Interviewer: The target is a DUF7344 domain-containing protein from Natronorubrum, possibly just one domain of it: MAHDKSDGSSTDGGCELLSSVDGGTETYRRLGLLLDVLSNCHRRFALYYLLEHEVATVEELTQYLLREYQERPSLEHGGGDFDAVHTALVHGTLPKLAGAGIVEYDTRSQMVRYRRCYTELPPLLAACATLEGVSVSVD

The starting design is this minibinder: DFDDDFEYFYYEDEEFYFYAADGRRISRSRLYAIFDESQLRRLARAARTNPSRRRLFLALLRAALRILA

Co-folded model of the target and the binder:
Amino acid sequence: MAHDKSDGSSTDGGCELLSSVDGGTETYRRLGLLLDVLSNCHRRFALYYLLEHEVATVEELTQYLLREYQERPSLEHGGGDFDAVHTALVHGTLPKLAGAGIVEYDTRSQMVRYRRCYTELPPLLAACATLEGVSVSVD
Amino acid sequence: DFDDDFEYFYYEDEEFYFYAADGRRISRSRLYAIFDESQLRRLARAARTNPSRRRLFLALLRAALRILA
């Protein structure tokens, strides 16, 4: 299961430029974090949407996930109806992504914004998308 | 070249063995640089008994190793 992130990446006031890294050790650490993040189906599909649209409401993400899951009946996603997926996004998926610094999640407005903090994320997500038959644009 | 070769893995005697299609063994030191041991055990166990999880795990690992190259 995914590791629990409690700090650090959620306190960054803005993305640092990620192309300037401190050798291979930092890259390994980021890859480990991202592979953990991408092990969960709701997190992957939320990111498929956000990579293309950058900003979404929780409701928009919920509708997208339901639609994509309906198209993939063999996919093990653990979700159910709208309420189940919406609850998982609000209480699990989006807090986890925000804690990792991958999104900004405003719980009052229910708005989510993708942050381009990890140059490694788009190619990793593209590998997942290819496997899952999802069309995404990778920047 | 990991992206063309990475094919399957074993988990036996508390060790992970990852193999390319040509039979070449993949270095465990690179795996432990990315995953801690408990995470790798859990993912490998799930991947062994669930083909979908195995495919995802191998795809992610292949992509990560390509980034490191």
């Amino acid at each position: 299961m995914a590791h629990d992130k409690s700090d650090g990446s959620s306190t960054d006031g803005g993305c640092e430029l990620l192309s300037s890294v401190d050798g291979g050790t930092e890259t390994y650490r980021r890859l480990g974090l991202l592979l953990d993040v991408l092990s969960n189906c709701h997190r992957r599909f939320a990111l498929y949407y956000l990579l293309e649209h950058e900003v979404a409401t929780v409701e928009e993400l919920t509708q997208y996930l339901l639609r994509e899951y309906q198209e993939r009946p063999s996919l093990e996603h653990g979700g159910g109806d709208f309420d189940a997926v919406h609850t998982a996004l609000v209480h699990g998926t989006l807090p986890k992504l925000a804690g990792a610094g991958i999104v900004e999640y405003d719980t009052r407005s229910q708005m989510v914004r993708y942050r381009r903090c990890y140059t490694e994320l788009p190619p990793l997500l593209a590998a997942c998308a290819t496997l899952e038959g999802v069309s995404v644009s990778v920047d | 070249d990991f992206d063309d070769d990475f094919e399957y893995f074993y988990y036996e005697d508390e060790e992970f063995y990852f193999y390319a299609a040509d039979g070449r063994r993949i270095s465990r030191s690179r795996l432990y640089a990315i995953f801690d041991e408990s995470q790798l055990r859990r993912l490998a166990r799930a991947a062994r008994t669930n083909p979908s999880r195995r495919r995802l795990f191998l795809a992610l690992l292949r992509a990560a190793l390509r980034i490191l190259a």

Designer: Every structure and outcome here is a computer's prediction of the interface, and none is a laboratory measurement.

Interviewer: The first trial edits the binder with D36→H, R55→A and L68→S. How does it do?

Designer: It scores below the starting design, which we keep. D36, in a loop, only grazes the target's H3. In the binder's third helix, R55 rests against target L131, and L68 against target Y28 and L31. Alanine and serine are shorter and probably give up that packing, but the variant has no reliable placement on the target, and the edits can't be judged separately.

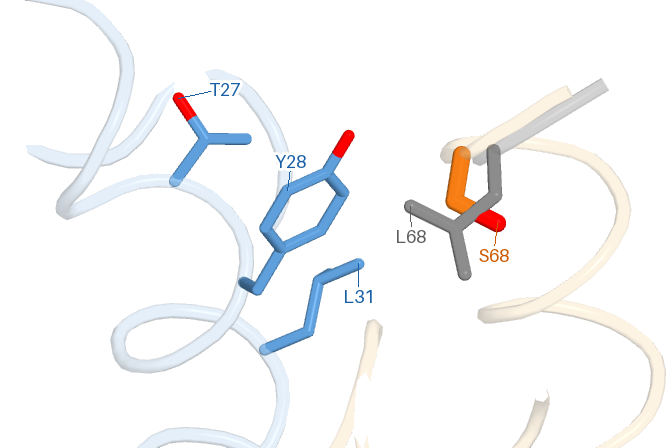
L68→S near target T27, Y28 and L31, with the old side chain gray, the new one orange and target residues blue. Dashes in these pictures mark polar contacts in a single prediction; only those that persist from model to model count as bonds in the text.

Interviewer: What about F35→M, R42→K and L60→E?

Designer: That variant is a far poorer predicted binder, with no convincing pose. The loop residue F35 meets target L35, while R42, in the second helix, has no lasting target contact. L60, in the third helix, nestles among target L35, L38, L124 and C128. Burying a carboxylate among those nonpolar side chains is costly, so I suspect L60→E, though it isn't tested alone.

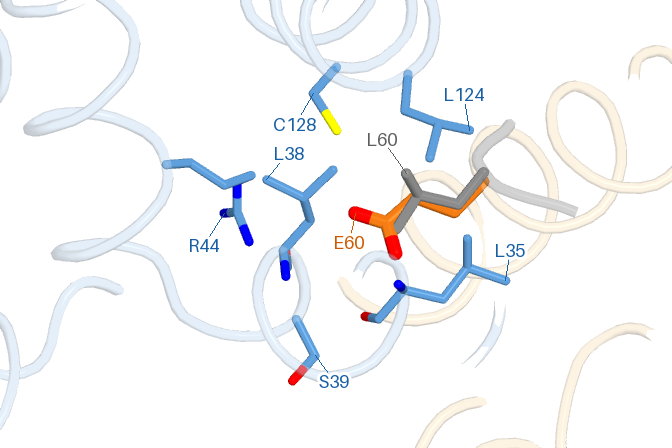
L60→E, overlaid on the earlier pose, with target L35, L38, L124 and C128.

Interviewer: Next come D36→S, L56→K and I67→T.

Designer: Together they are predicted to impair binding severely, and no dependable complex forms. The two third-helix positions are well engaged in the starting design: L56 with target R44, C128 and L131, and I67 with target L31, E120 and L124. Lysine would bring a positive charge beside that arginine, and threonine offers less nonpolar surface than isoleucine. Either could matter more than the peripheral D36.

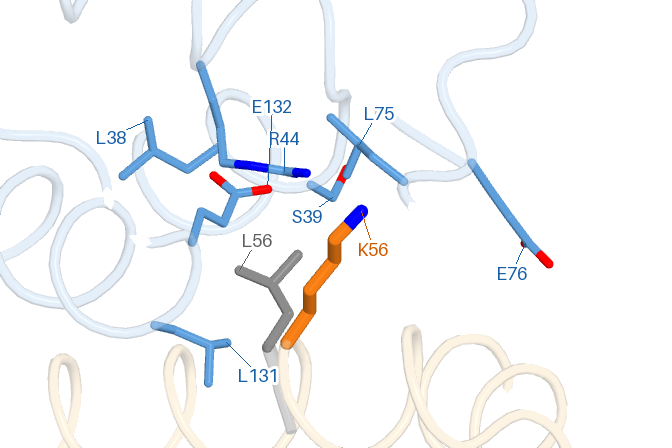
L56→K, overlaid on the earlier pose, near target R44, L131 and E132.

Interviewer: And A63→D by itself?

Designer: It scores far below the starting design, and its position on the target is uncertain. A63, in the third helix, only brushes target L124 and A127. Aspartate probably puts a charge where it cannot stay well hydrated, and it also favors helices less than alanine does. A light contact can still be a sensitive position.

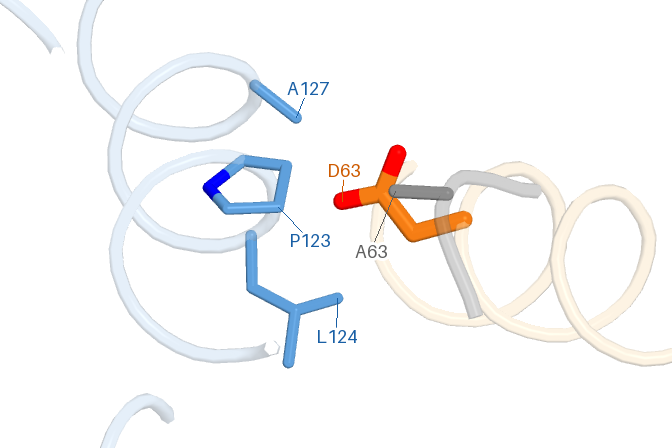
A63→D, overlaid on the earlier pose, beside target P123, L124 and A127.

Interviewer: What happens one residue along, with A64→W?

Designer: The variant underperforms badly in silico. The methyl group of A64 fits against target L31 and L35, whereas the tryptophan version finds no trustworthy pose. Both residues are hydrophobic, so I infer a problem of space, with the large ring keeping the helix from seating.

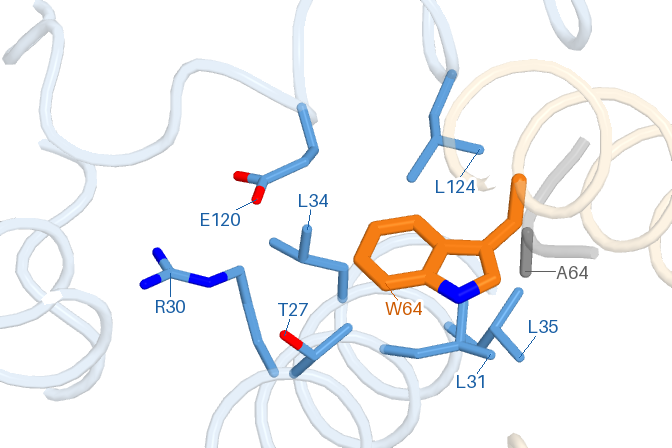
A64→W among target residues including L31, L35 and L124.

Interviewer: How does F18→I fare, in the binder's second strand?

Designer: It outperforms the starting design in silico and becomes the best design so far. Neither side chain at 18 makes steady contact with the target, although binder I34, in the first helix, gains packing against target Y28. Beta-branched isoleucine suits strands and may subtly adjust the fold, but the contacts don't establish the cause.

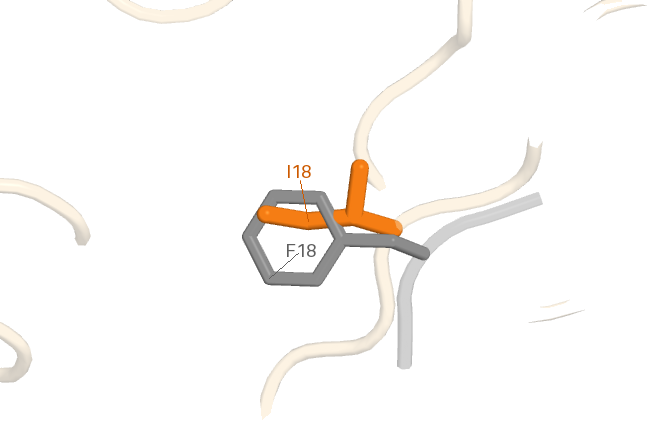
F18→I, with no target residue close enough to be drawn.

Interviewer: With I18 in place, what do I67→L and L68→E do?

Designer: The pair scores far below the best design so far and yields no credible complex. These residues end the third helix, where they cover target Y28, L31, E120 and L124. Leucine keeps the nonpolar character at 67 but changes the branching. Glutamate at 68 sets a charge against an aromatic ring and a leucine, which seems the harsher edit.

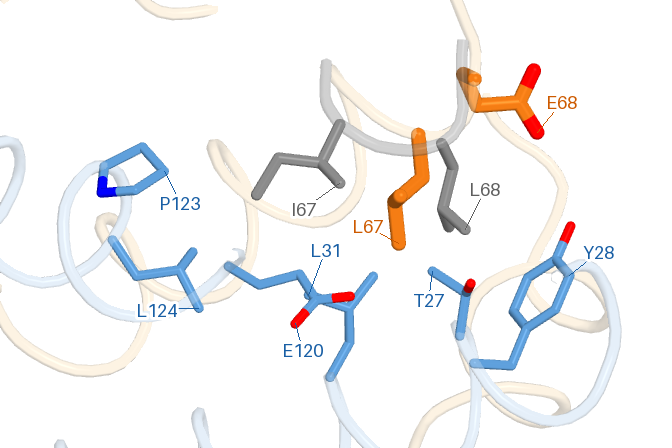
I67→L and L68→E, overlaid on the earlier pose, with target Y28, L31, E120 and L124.

Interviewer: Then F2→I with I67→M?

Designer: This is a much poorer predicted binder. F2, in the opening loop, lies against target L131, and isoleucine fails to hold that contact. Methionine at 67 keeps target E120 and L124 but trades L31 for P123, while binder L60 picks up target L35. Losing the aromatic contact could be responsible, as could swapping a stiff side chain for a flexible one.

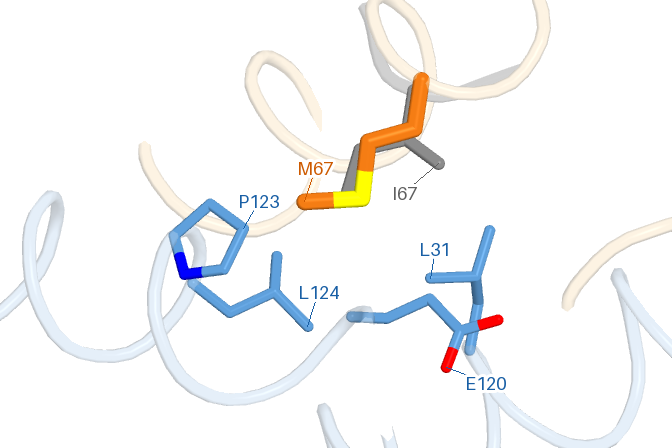
I67→M with target L31, E120, P123 and L124.

Interviewer: What is the result of F35→L, A59→I and L68→E?

Designer: They are predicted to impair binding heavily, leaving the pose unresolved. Leucine shrinks the side chain that meets target L35. Isoleucine adds bulk at 59, where the third helix just skims target A127 and L131. Glutamate again replaces the leucine facing target Y28 and L31. Both variants carrying it fare poorly, which is suggestive, but each has other edits.

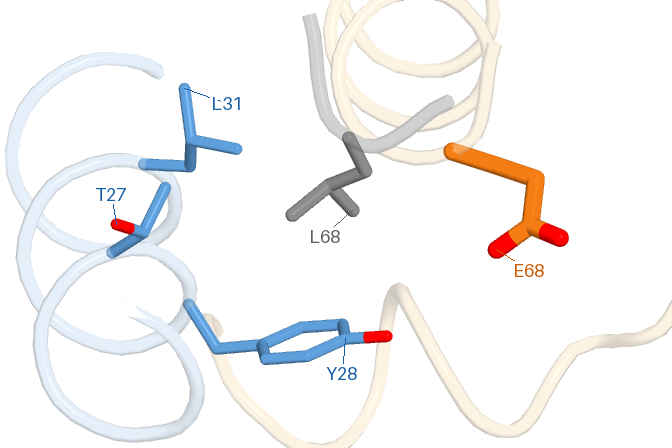
L68→E, overlaid on the earlier pose, near target T27, Y28 and L31.

Interviewer: And F2→Y, L56→I and L60→K?

Designer: That combination scores far below the best design so far, without a reliable pose. Tyrosine adds a hydroxyl to the ring beside target L131, and isoleucine reshapes the contact with target R44, C128 and L131. Lysine puts a charge where L60 meets target L38, L124 and C128. Variants with either charge at 60 have now done badly, consistent with a site that needs a nonpolar residue.

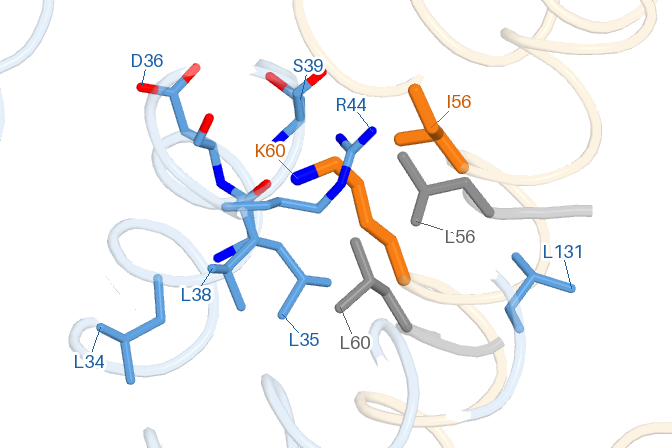
L60→K and L56→I, overlaid on the earlier pose, near target L35, L38, R44 and L131.

Interviewer: How about A63→M and L68→F?

Designer: They underperform in silico by a wide margin, and the binder has no clear placement. Both edits enlarge a nonpolar side chain, at 63 near target L124 and A127, and at 68 against target Y28 and L31. As with tryptophan at 64, I suspect this helix face has little room to spare, though either edit could be the cause.

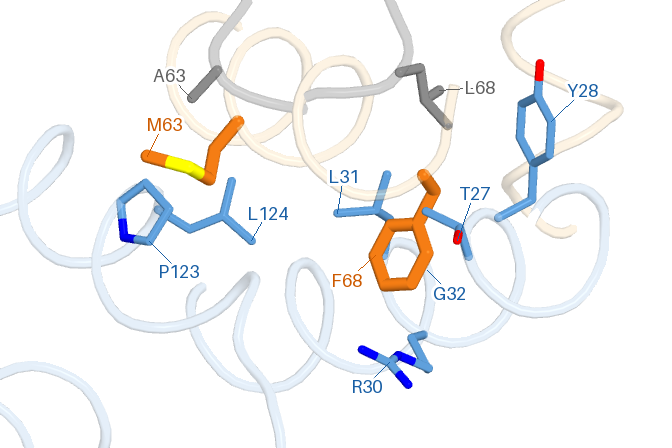
L68→F and A63→M, overlaid on the earlier pose, with target Y28, L31, P123 and L124.

Interviewer: The next trial has A33→E and L58→R.

Designer: It gives a far poorer predicted binder that can't be placed with confidence. A33, in the first helix, touches target Y28, where a longer, charged glutamate may fit badly. L58 is in the third helix and has no steady target contact, so any harm from arginine there would presumably be indirect, perhaps through the binder's own fold.

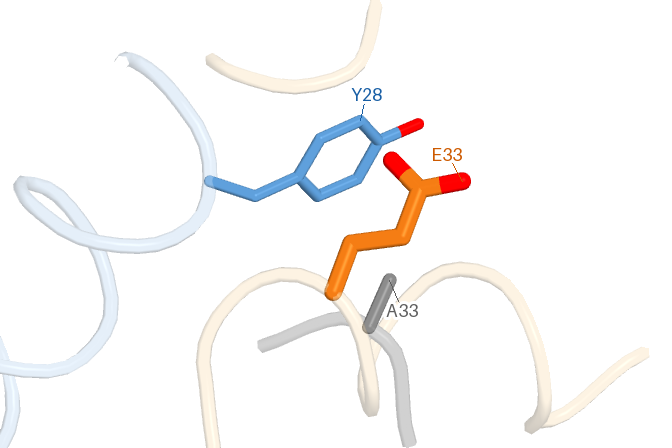
A33→E, overlaid on the earlier pose, beside target Y28.

Interviewer: What does Q39→L do alone, in the second helix?

Designer: It is predicted to impair binding sharply here. Q39 sits at the margin, lightly touching target G32 and D36, and the leucine variant has no dependable pose. Removing a polar amide near an aspartate may be unfavorable, but such faint contacts don't explain so large a drop.

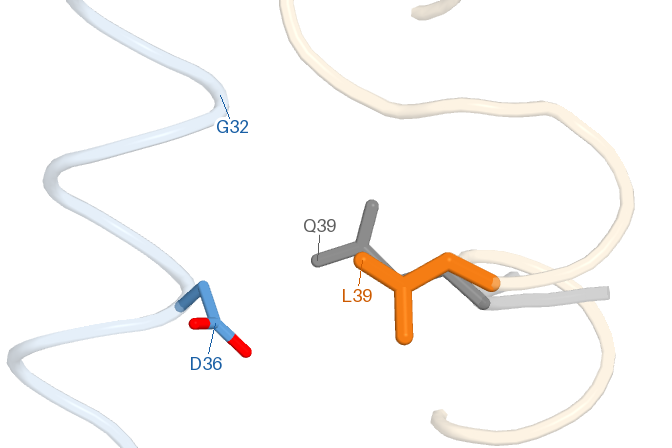
Q39→L, overlaid on the earlier pose, near target G32 and D36.

Interviewer: And D13→G with L56→V?

Designer: This pair scores above the best design so far and takes its place. Position 13 is in a loop and makes no steady target contact with either residue. Valine at 56 keeps target R44 and L131 but lets go of C128. Meanwhile binder F35 gains target G32, and binder L60 gains target L35. The shorter side chain may let its neighbors settle closer, though glycine could also help by easing the loop.

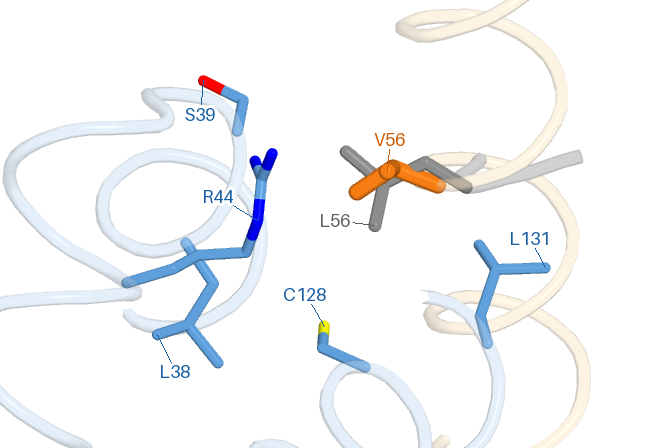
L56→V with target L38, R44, C128 and L131.

Interviewer: Building on I18, G13 and V56, what about Q39→L with V56→L?

Designer: The result is a much poorer predicted binder, lacking a credible pose. In the best design so far, Q39 forms a hydrogen bond to the backbone of target G32, which leucine's side chain cannot do. The other edit restores bulk beside target R44 and L131. Both could contribute.

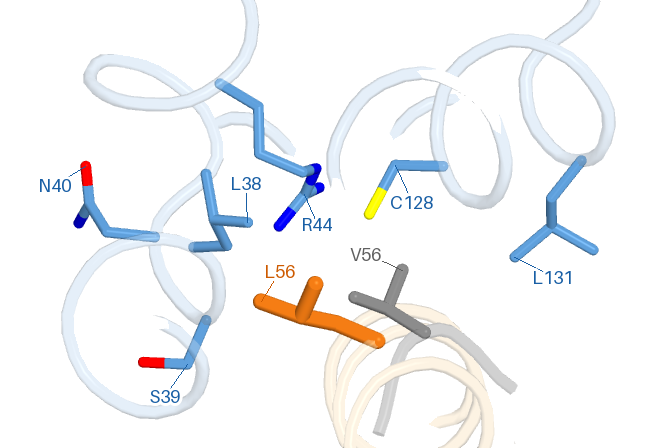
V56→L, overlaid on the earlier pose, near target R44, C128 and L131.

Interviewer: How do Q39→L, T49→R and R53→E fare together?

Designer: They are predicted to improve binding, and all three carry forward into the best design so far. L39 now lies against target G32 and D36. The loop residue at 49 goes from no steady contact to grazing target E76. At 53, in the third helix, arginine had no lasting target partner, but glutamate forms a salt bridge with target R44.

Elsewhere, binder F35 gains target L31, and binder L43 gains target L35 and D36. Some contacts go: binder A33 with target Y28, binder I34 with target L31, and the hydrogen bond from binder N50 to target E76.

Interviewer: Why would leucine at 39 give a different result this time?

Designer: Its context differs. Both earlier variants had L56 and lacked R49 and E53. Better charge matching may seat the binder so that leucine can fit, but no edit can take the credit alone.

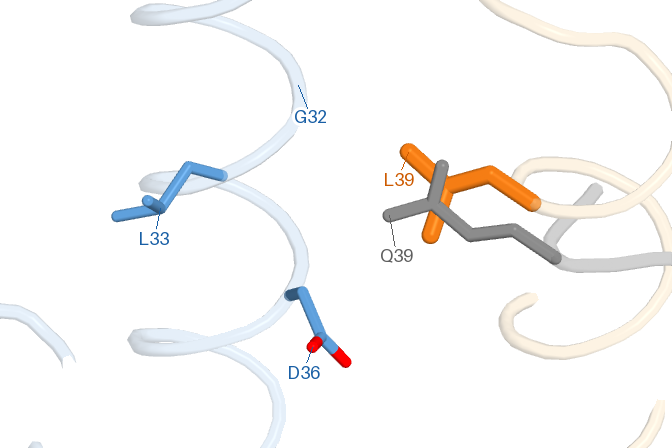
Q39→L with target G32, L33 and D36.

Interviewer: From there, what do S29→A and V56→L do?

Designer: They underperform the best design so far in silico. Position 29, in the first helix, has no steady target contact either way. Leucine at 56 keeps target R44 and L131 and reaches C128 in place of E132. The pose shifts: binder F35 loses target L31 and G32, and binder L39 moves from target G32 to L35. Binder A33 regains target Y28 and binder N50 its hydrogen bond, apparently without making up the difference.

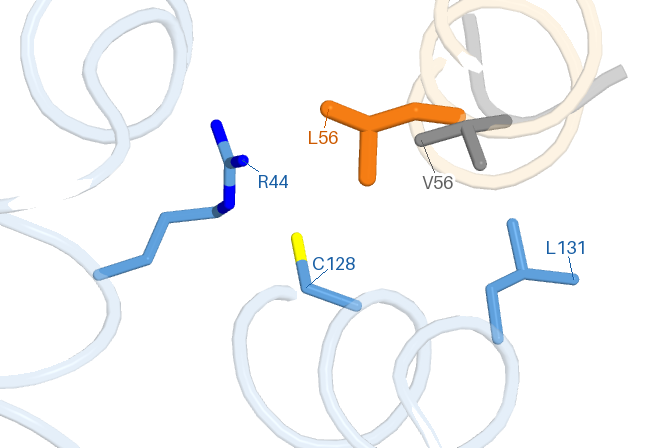
V56→L, with the old binder overlaid on the new pose, near target R44, C128 and L131.

Interviewer: And V56→L with nothing else changed?

Designer: It scores below the best design so far, so valine stays. Leucine again exchanges target E132 for C128. The A33 and N50 contacts return, and binder I67 reaches target L31, but binder F35 loses target L31 and G32, and binder L39 loses target G32. With the edit isolated, valine is the favored residue in this background. I infer that extra length at 56 disturbs packing farther along the interface.

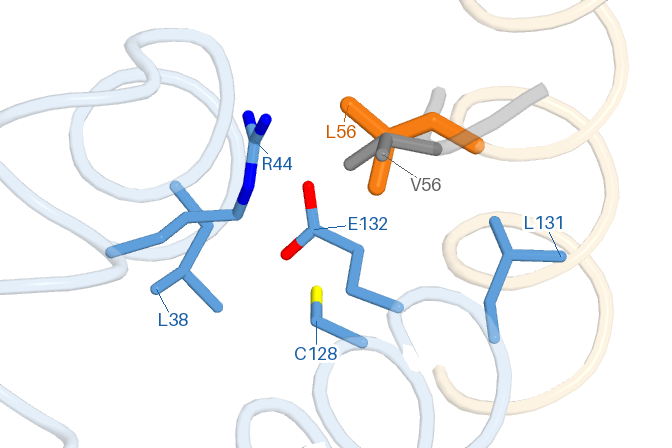
V56→L with target L38, R44, C128, L131 and E132.

Interviewer: Which design is best overall?

Designer: The one carrying D13→G, F18→I, Q39→L, T49→R, R53→E and L56→V. It is a far better predicted binder than the start, and its interface is modelled with confidence: DFDDDFEYFYYEGEEFYIYAADGRRISRSRLYAIFDESLLRRLARAARRNPSERRVFLALLRAALRILA

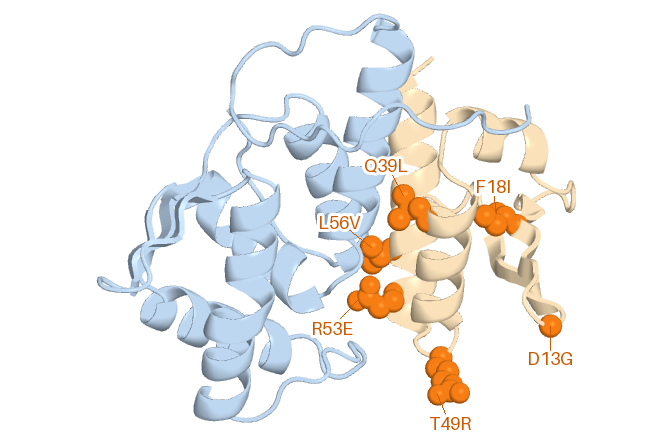
The whole final complex, with the target pale blue, the binder pale orange and side chains that differ from the start as orange spheres.

Interviewer: So what does this target want from a binder?

Designer: The predictions favor a closely fitted nonpolar face on the binder's third helix. L60 sits among target L35, L38, L124 and C128, with I67 against target E120, P123 and L124, and L68 against target Y28 and L31. Small alanines suit 63 and 64, and valine is preferred to leucine at 56, beside target R44, L131 and E132.

Around that face, binder I34, F35, L39 and L43 give hydrophobic cover to the target helix from Y28 to D36, while binder F2 and R55 lie against target L131. Polar partners belong at the edge, with binder E53 pairing with target R44 and binder N50 hydrogen-bonding to the backbone of target E76. Leucine at 39 is favored only in the company of R49, E53 and V56.

The predictions argue most directly against aspartate at 63 and tryptophan at 64. On evidence from combined edits, they also discourage charges at 60 and 68, lysine at 56, and reshaping the side chains at 67 and 68.